# Side-chain chemistry at a nanobody interface with a TcpQ domain

The site on this TcpQ domain-containing protein from Gammaproteobacteria posed a problem of mixed chemistry. Nonpolar side chains on a helix and a neighbouring strand lay among acidic residues, with a basic loop close by. A nanobody had to cover the nonpolar surface while accommodating charges of both signs, which are costly to bury without a partner.

Target sequence: MPQVWTAEVGSTLRDSVEEWAKKARWRVIWAQEDLNYPIKAPLHFEGSFQEAIEQLFPLYDNAPRSFVVNGSEGSQSVLYVAERKKK

Starting nanobody: QLQLVETGGGLVKPGGSLRLSCVVSGFLFFLGSIAWVRQAPGKELEWVSSINGDGGKTYYEDSVKGRFTISTDNAKNTLYLQMSSLKPEDTAVYYCARGPYGATDDLGYFFHWGQGTQVTVSS

The two are predicted to dock like this:
Amino acid sequence: MPQVWTAEVGSTLRDSVEEWAKKARWRVIWAQEDLNYPIKAPLHFEGSFQEAIEQLFPLYDNAPRSFVVNGSEGSQSVLYVAERKKK
Amino acid sequence: QLQLVETGGGLVKPGGSLRLSCVVSGFLFFLGSIAWVRQAPGKELEWVSSINGDGGKTYYEDSVKGRFTISTDNAKNTLYLQMSSLKPEDTAVYYCARGPYGATDDLGYFFHWGQGTQVTVSS
Repeated sequence: MPQVWTAEVGSTLRDSVEEWAKKARWRVIWAQEDLNYPIKAPLHFEGSFQEAIEQLFPLYDNAPRSFVVNGSEGSQSVLYVAERKKK
Repeated sequence: QLQLVETGGGLVKPGGSLRLSCVVSGFLFFLGSIAWVRQAPGKELEWVSSINGDGGKTYYEDSVKGRFTISTDNAKNTLYLQMSSLKPEDTAVYYCARGPYGATDDLGYFFHWGQGTQVTVSS
């Protein structure tokens, strides 16, 4: 059975990502503490943690401050989330 | 280990077309981006085009817009660059490169690179 990942109105993007990562045994590095967005509608994704993250971050492509996001699997699995610096 | 292998280069006359392929093997970073980058003889690396995720947003350098199309086939872990209306100034070694989601045109974010494939546009 594929795992289900949900985010609720009243939570934030960062809180949701950190909750999902904890369940998946991934570590999160969230580089800018002031970069966060509220969850404005309930979200529901199916699949692996990586597949859920792949569906989540594109929802923020048009946000005022955009992201670079990278996942690295290995002996420790780490998700790095940072602000994309403008050129 | 992640490997990126480019194929499809060759010699073509001006106005012609080529389709480049980049096969990604080793492991999967679904939340990422893949780019085409080129280096003409004696020139610095030039970003050409990028694509996010499974056929997400595409980005093109101004001089190739309307002539080149980037795409993916995730079932085959393959990135494509369809090139048409080729010009002599498109002559270069073309690399595919992998970086984080959102890198777009900033080469400093790309951390895995292929070996390149030569495209020569000449009469």

All structures and outcomes here were computed by a prediction model, not measured, and real binding may differ. Numbering is sequential along each chain and follows no antibody scheme.

At the start, the binder's CDR1 loop rested on the helix around target E54, while CDR3 reached from target D61 across the strand at V68 and V69 to R84 and K87. Each candidate was made from the running best and compared with it.

## 1. F30→R

The change F30→R in CDR1 was predicted to bind far worse and was not kept. The phenylalanine had lain against Q50 and E54 of the target helix, whereas the arginine candidate could not be placed with confidence. In this sequence context, the ring probably gave support that a flexible, charged chain did not replace.

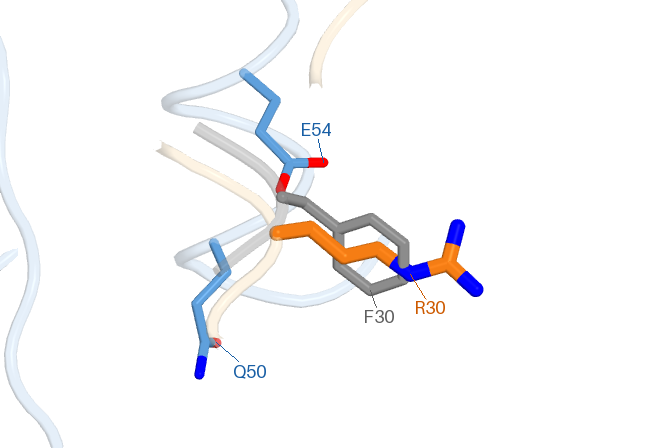
F30→R beside target Q50 and E54, with the old side chain in gray, the new one in orange and target residues in blue. These views use one predicted model apiece and draw its polar contacts as dashes; the text follows the consensus of the predictions, so the two can differ.

## 2. S33→T

With S33→T in CDR1, the nanobody was expected to be a stronger binder, and it became the running best. Neither residue made steady contact with the target, so direct contacts did not explain the gain. The branched threonine may have helped to settle the loop.

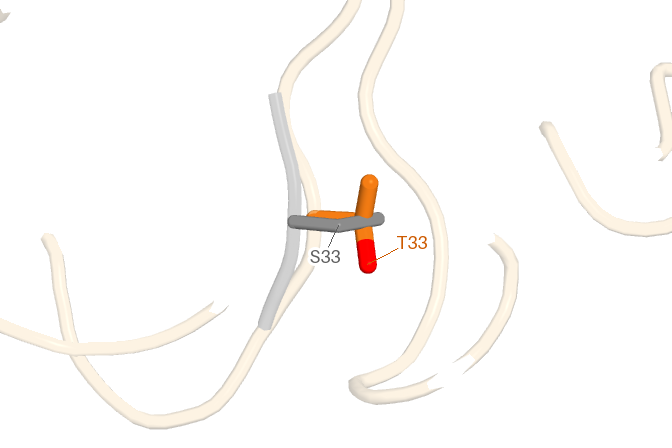
S33→T, with no target residue near enough to be drawn.

## 3. F30→R and Y109→L

Pairing F30→R with Y109→L in CDR3 was predicted to weaken binding greatly, and both were dropped. In the running best, F30 touched target W26, Q50, E54 and G71, while Y109 covered target V68 and hydrogen-bonded to the K85 backbone. No reliable pose emerged, perhaps because two separate regions lost aromatic support at once.

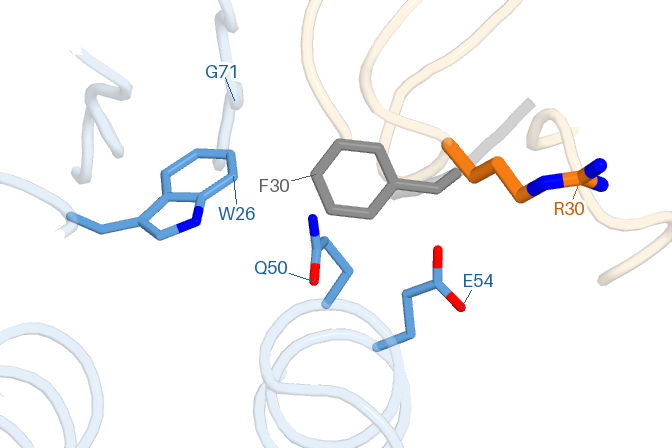
F30→R among target W26, Q50, E54 and G71.

## 4. Y101→K

Y101→K in CDR3 was far inferior by the score and was discarded. The tyrosine had packed against target P58 and V69, hydrogen-bonded to D61 and paired its backbone with that of V69. The lysine candidate found no dependable placement, suggesting that a charge complementary to D61 could not stand in for the ring.

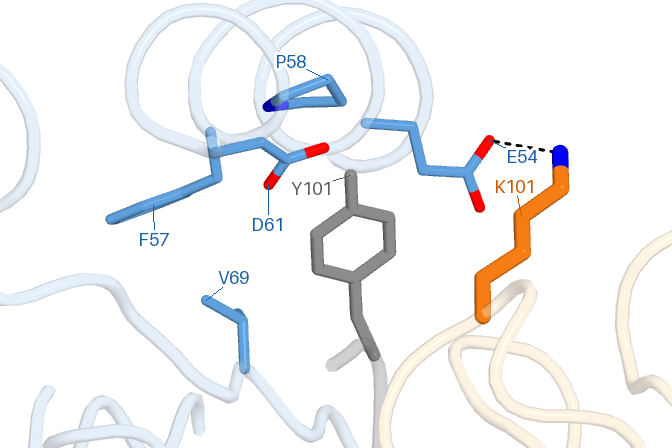
Y101→K with target E54, F57, P58, D61 and V69.

## 5. G102→R, D105→N and F111→N

Together, the CDR3 changes G102→R, D105→N and F111→N were expected to reduce affinity sharply, and none was retained. Target R84 had been held by a hydrogen bond from the G102 backbone and a salt bridge from D105, while F111 only grazed target N70. The new pose was uncertain. Adding a positive charge and removing a negative one near R84 plausibly hurt, although no change was isolated.

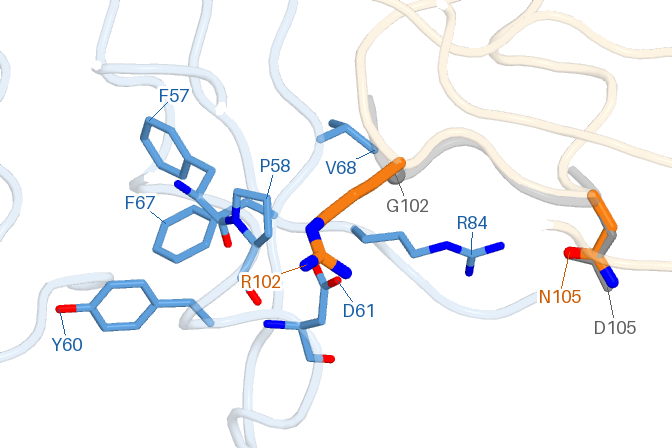
G102→R and D105→N laid onto the earlier design's pose, near target residues including D61, F67, V68 and R84.

## 6. F30→R, N52→M and D54→N

A candidate combining F30→R with N52→M and D54→N in CDR2 was predicted to bind better, and all three changes were carried forward. Binder D54 had sat close to the like-charged target E54, and the neutral N54 now packed against that residue. R30 kept only the E54 contact of the former ring, M52 was as uninvolved with the target as N52, and binder L31 lost its backbone hydrogen bond to E54.

Relief of repulsion at the acidic helix was a plausible explanation, but the credit could not be divided. The earlier failures with R30 suggested that its effect depended on the surrounding sequence.

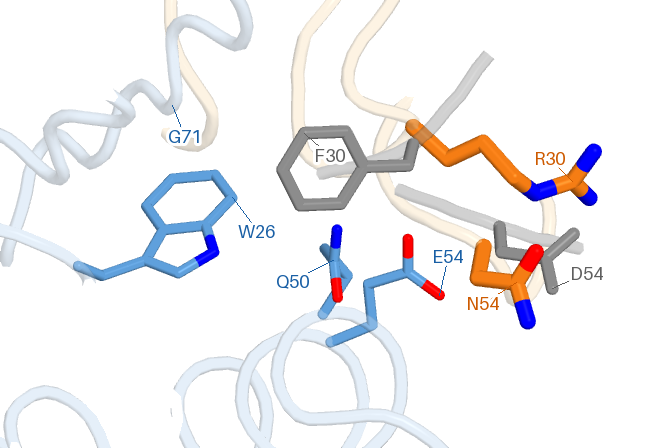
F30→R and D54→N with target W26, Q50, E54 and G71.

## 7. Y109→L

On its own, Y109→L was expected to give a weaker binder, so tyrosine stayed. It had lain against target V68 and R84 and hydrogen-bonded to the K85 backbone, whereas leucine scarcely reached V68. A shorter side chain without a hydroxyl apparently could not span strand and loop, and a new backbone hydrogen bond from binder R30 to target E54 did not compensate.

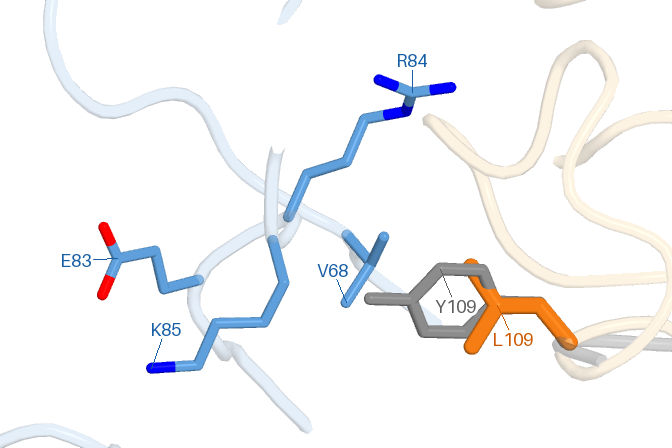
Y109→L beside target V68, E83, R84 and K85.

## 8. G32→S and I34→L

The CDR1 changes G32→S and I34→L were predicted to strengthen binding, and both entered the running best. Neither position had a steady target contact before or after. Nearby, however, binder R30 gained a backbone hydrogen bond to target Q50, and L31 came to rest on target F57. One or both changes may have adjusted how the loop met the helix.

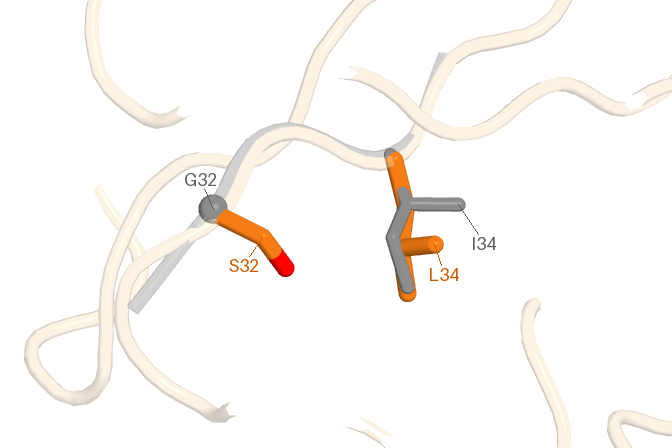
G32→S and I34→L, with no target residue close enough to appear.

## 9. A103→I

A103→I in CDR3 was expected to make a much weaker binder and was set aside. The alanine backbone had hydrogen-bonded to target R84, but the isoleucine candidate had no well-defined pose. A bulky, branched side chain may have crowded this part of the loop or distorted its backbone.

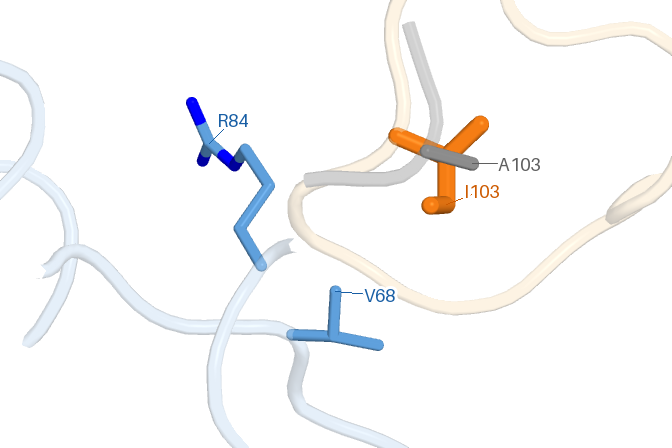
A103→I near target V68 and R84.

## 10. R30→K and Y101→R

The candidate carrying R30→K and Y101→R was far inferior by the score, leaving the running best unchanged. K30 still touched target E54 but lacked the backbone bond to Q50. R101 preserved the contact with target P58 and the backbone pairing with V69, and it formed a salt bridge with D61.

Elsewhere, binder L28, N54 and K57 gained contacts, but F29 came away from target W26, Q50 and N70. The new interactions seemingly did not repay that lost packing.

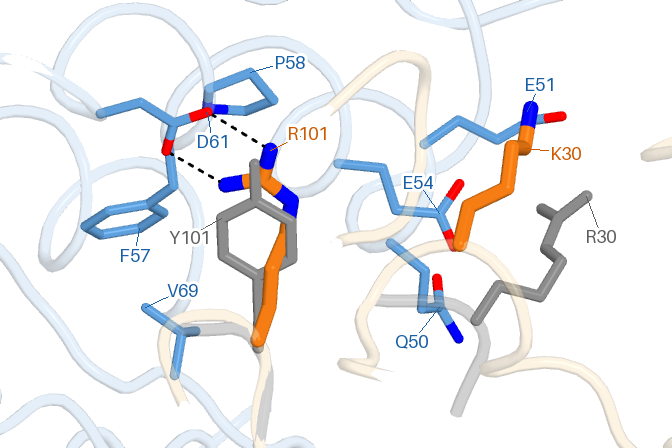
Y101→R and R30→K with target residues including Q50, E54, P58, D61 and V69.

## 11. P100→L and Y109→L

Combining P100→L and Y109→L in CDR3 was predicted to weaken binding severely, and neither was kept. L100 added target N70 to the proline's contact with V68, while L109 again only brushed V68. Binder F29 left target W26, and the backbone bonds from R30 to target Q50 and from A103 to target R84 disappeared. Proline's rigidity may have helped to organize the loop, though its replacement was not tested alone.

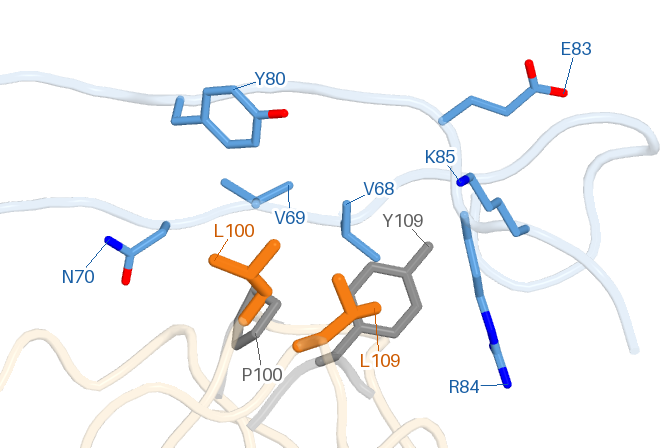
P100→L and Y109→L with target residues including V68, N70, R84 and K85.

## 12. A103→E

A103→E was expected to reduce affinity greatly and was rejected. Glutamate might seem a natural partner for target R84, to which the alanine backbone had bonded, yet the complex could not be modelled with confidence. Since isoleucine had fared similarly, small size probably mattered more here than charge.

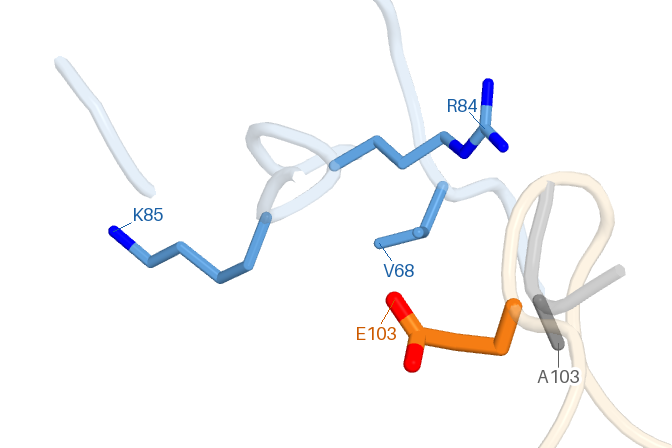
A103→E near target V68, R84 and K85.

## 13. Y109→Q

With Y109→Q, the nanobody was predicted to bind far worse, and tyrosine remained. Its packing against target V68 and R84 and its bond to the K85 backbone gave way to an uncertain pose. Glutamine can form hydrogen bonds but offers little nonpolar surface, which may explain why it cost more than leucine had.

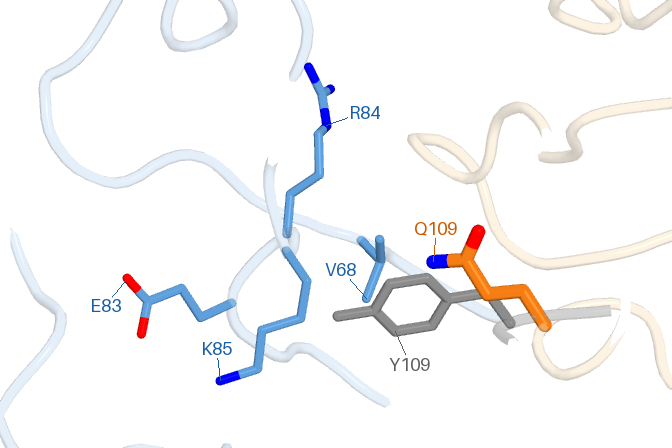
Y109→Q beside target V68, E83, R84 and K85.

## 14. F29→S

The CDR1 change F29→S was far inferior by the score and was not adopted. The ring had nestled among target W26, Q50, N70, G71 and L79, whereas serine made only glancing contact with G71. Binder R30, L31 and R98 also lost their respective contacts with target Q50, F57 and N70, although P100 gained one with N70. The phenylalanine thus appeared to anchor its neighbours as well as itself.

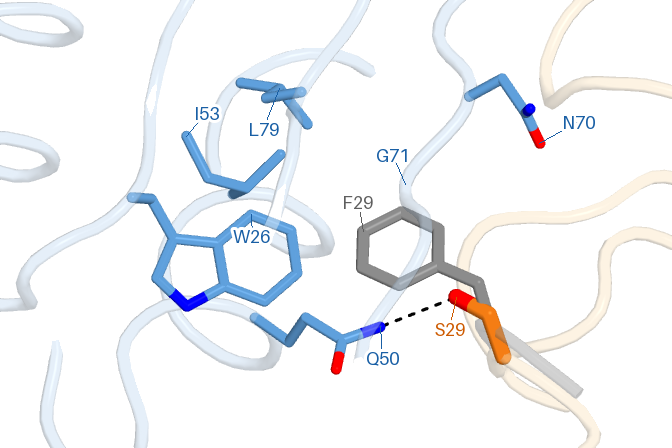
F29→S among target W26, Q50, I53, N70, G71 and L79.

## 15. Y101→L

Y101→L was predicted to weaken binding, and the running best stood. Leucine kept the backbone pairing with target V69 but packed against I53, E54 and V69 in place of P58 and D61, giving up the hydrogen bond to D61. Binder L31 gained contacts, while F27 left target E73 and F29 left W26 and Q50. Nonpolar bulk seemed to replace part of the tyrosine's role, since the loss was milder than with lysine.

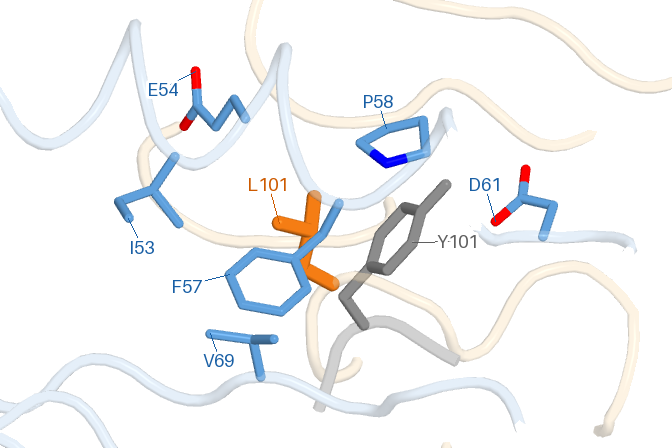
Y101→L with target I53, E54, F57, P58, D61 and V69.

## 16. F27→Y, P100→W and D105→T

The candidate with F27→Y, P100→W and D105→T was expected to be a far weaker binder and was discarded. W100 spread beyond target V68 to V69, N70 and Y80. However, Y27 lost the contact with target E73, and T105 lost the salt bridges to target R84 and K87, along with a backbone bond to K87. Binder F29 and R30 also shed contacts. The larger ring may have displaced the binder while the lost charge loosened CDR3, but these effects could not be separated.

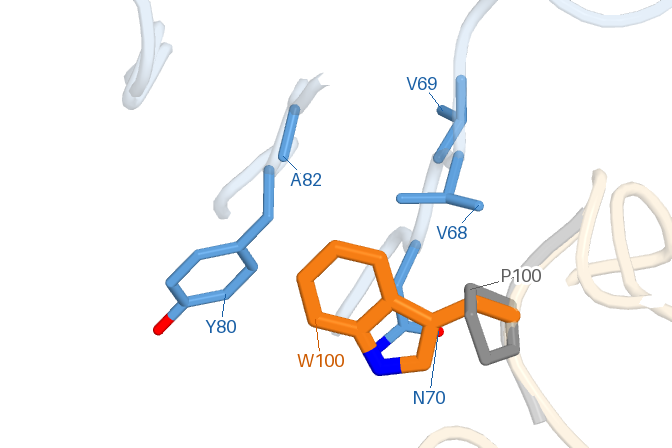
P100→W against target V68, V69, N70, Y80 and A82.

## 17. F29→N

F29→N was expected to reduce affinity steeply, so phenylalanine was retained. Asparagine exchanged the ring's broad packing for a hydrogen bond to the target G71 backbone, and binder R30 and L31 again lost their holds on target Q50 and F57. As with serine, a small polar group apparently could not fill the space between target W26 and L79.

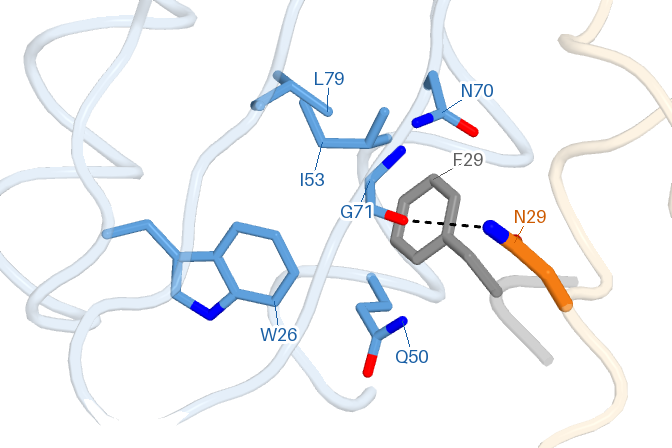
F29→N among target W26, Q50, I53, N70, G71 and L79.

## 18. K57→S, P100→A and Y101→R

A candidate bearing K57→S, P100→A and Y101→R was predicted to bind much worse and went no further. In CDR2, S57 lost the lysine's salt bridge to target D61, while R101 formed its own and stayed against P58 and V69. A100 merely skimmed the strand where proline had packed on target V68.

Binder L28 and F111 gained contacts, but F29 withdrew from target W26, Q50 and N70. Both R101 candidates shared this withdrawal, hinting that arginine shifted the binder, although neither isolated it.

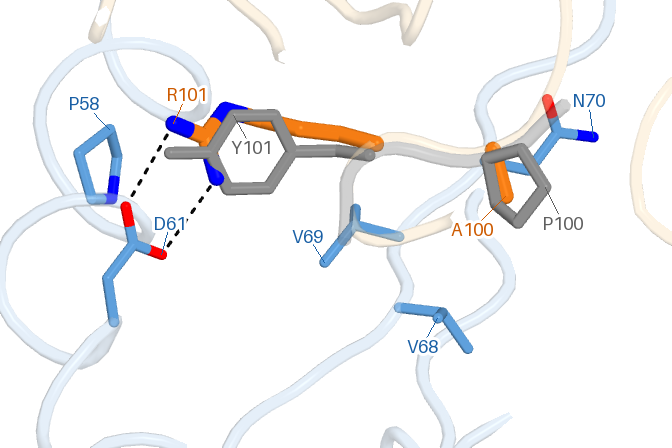
Y101→R and P100→A with target P58, D61, V68, V69 and N70.

## 19. R30→G and Y109→I

The pair R30→G and Y109→I was far inferior by the score and was not carried forward. G30 lost the backbone bond to target Q50 and hardly met E54. I109 retained only a faint contact with target V68, and binder F29 again lost W26, Q50 and N70. A more flexible CDR1 and the missing tyrosine ring could both have contributed.

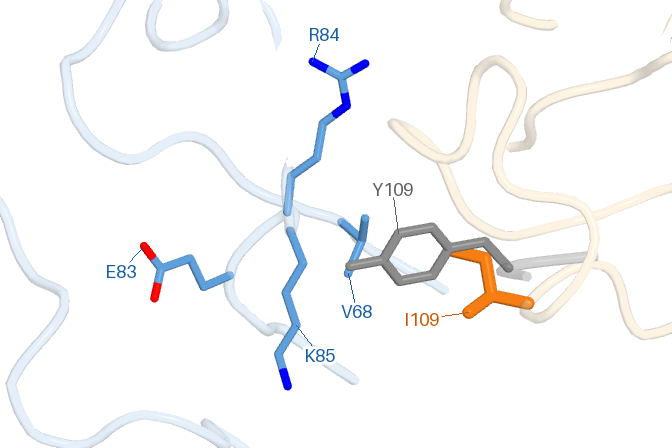
Y109→I beside target V68, E83, R84 and K85.

## The resulting design and the preferences of the site

Candidate 8 was the overall best and was predicted to bind far better than the start. It carried F30→R, G32→S, S33→T, I34→L, N52→M and D54→N.

Final nanobody: QLQLVETGGGLVKPGGSLRLSCVVSGFLFRLSTLAWVRQAPGKELEWVSSIMGNGGKTYYEDSVKGRFTISTDNAKNTLYLQMSSLKPEDTAVYYCARGPYGATDDLGYFFHWGQGTQVTVSS

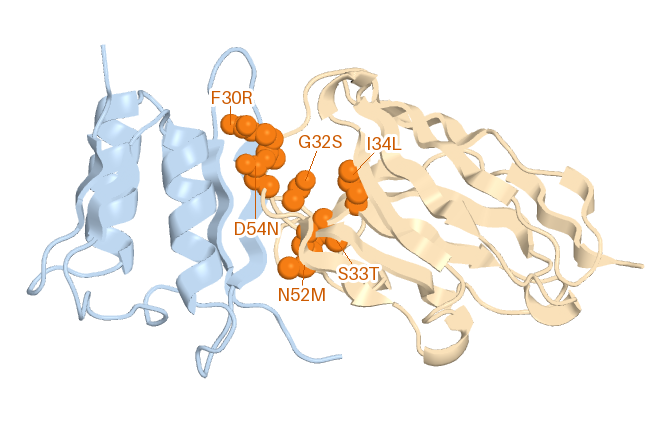
The whole final complex, with the target in pale blue, the binder in pale orange and side chains that differ from the start as orange spheres.

The predictions favored an interface carried by aromatic residues at binder positions 29, 101 and 109. Phenylalanine at 29 suited the patch around target W26 and L79. Tyrosine at 101 combined packing on target P58 with a hydrogen bond to D61, and tyrosine at 109 linked target V68 to the basic loop. Within CDR3, the small A103 was preferred beside target R84. P100, G102 and the acidic D105 also appeared suitable, as did the basic K57 of CDR2 opposite target D61, although these were only ever changed in combination.

The predicted gains came from CDR1 positions without steady target contact, and from a combination that placed binder R30 and a neutral N54 against target E54. The predictions argued against small polar residues at 29, nonaromatic residues at 101 or 109, and bulk at 103. They also disfavored added salt bridges or wider packing when these came at the expense of the contacts made by F29.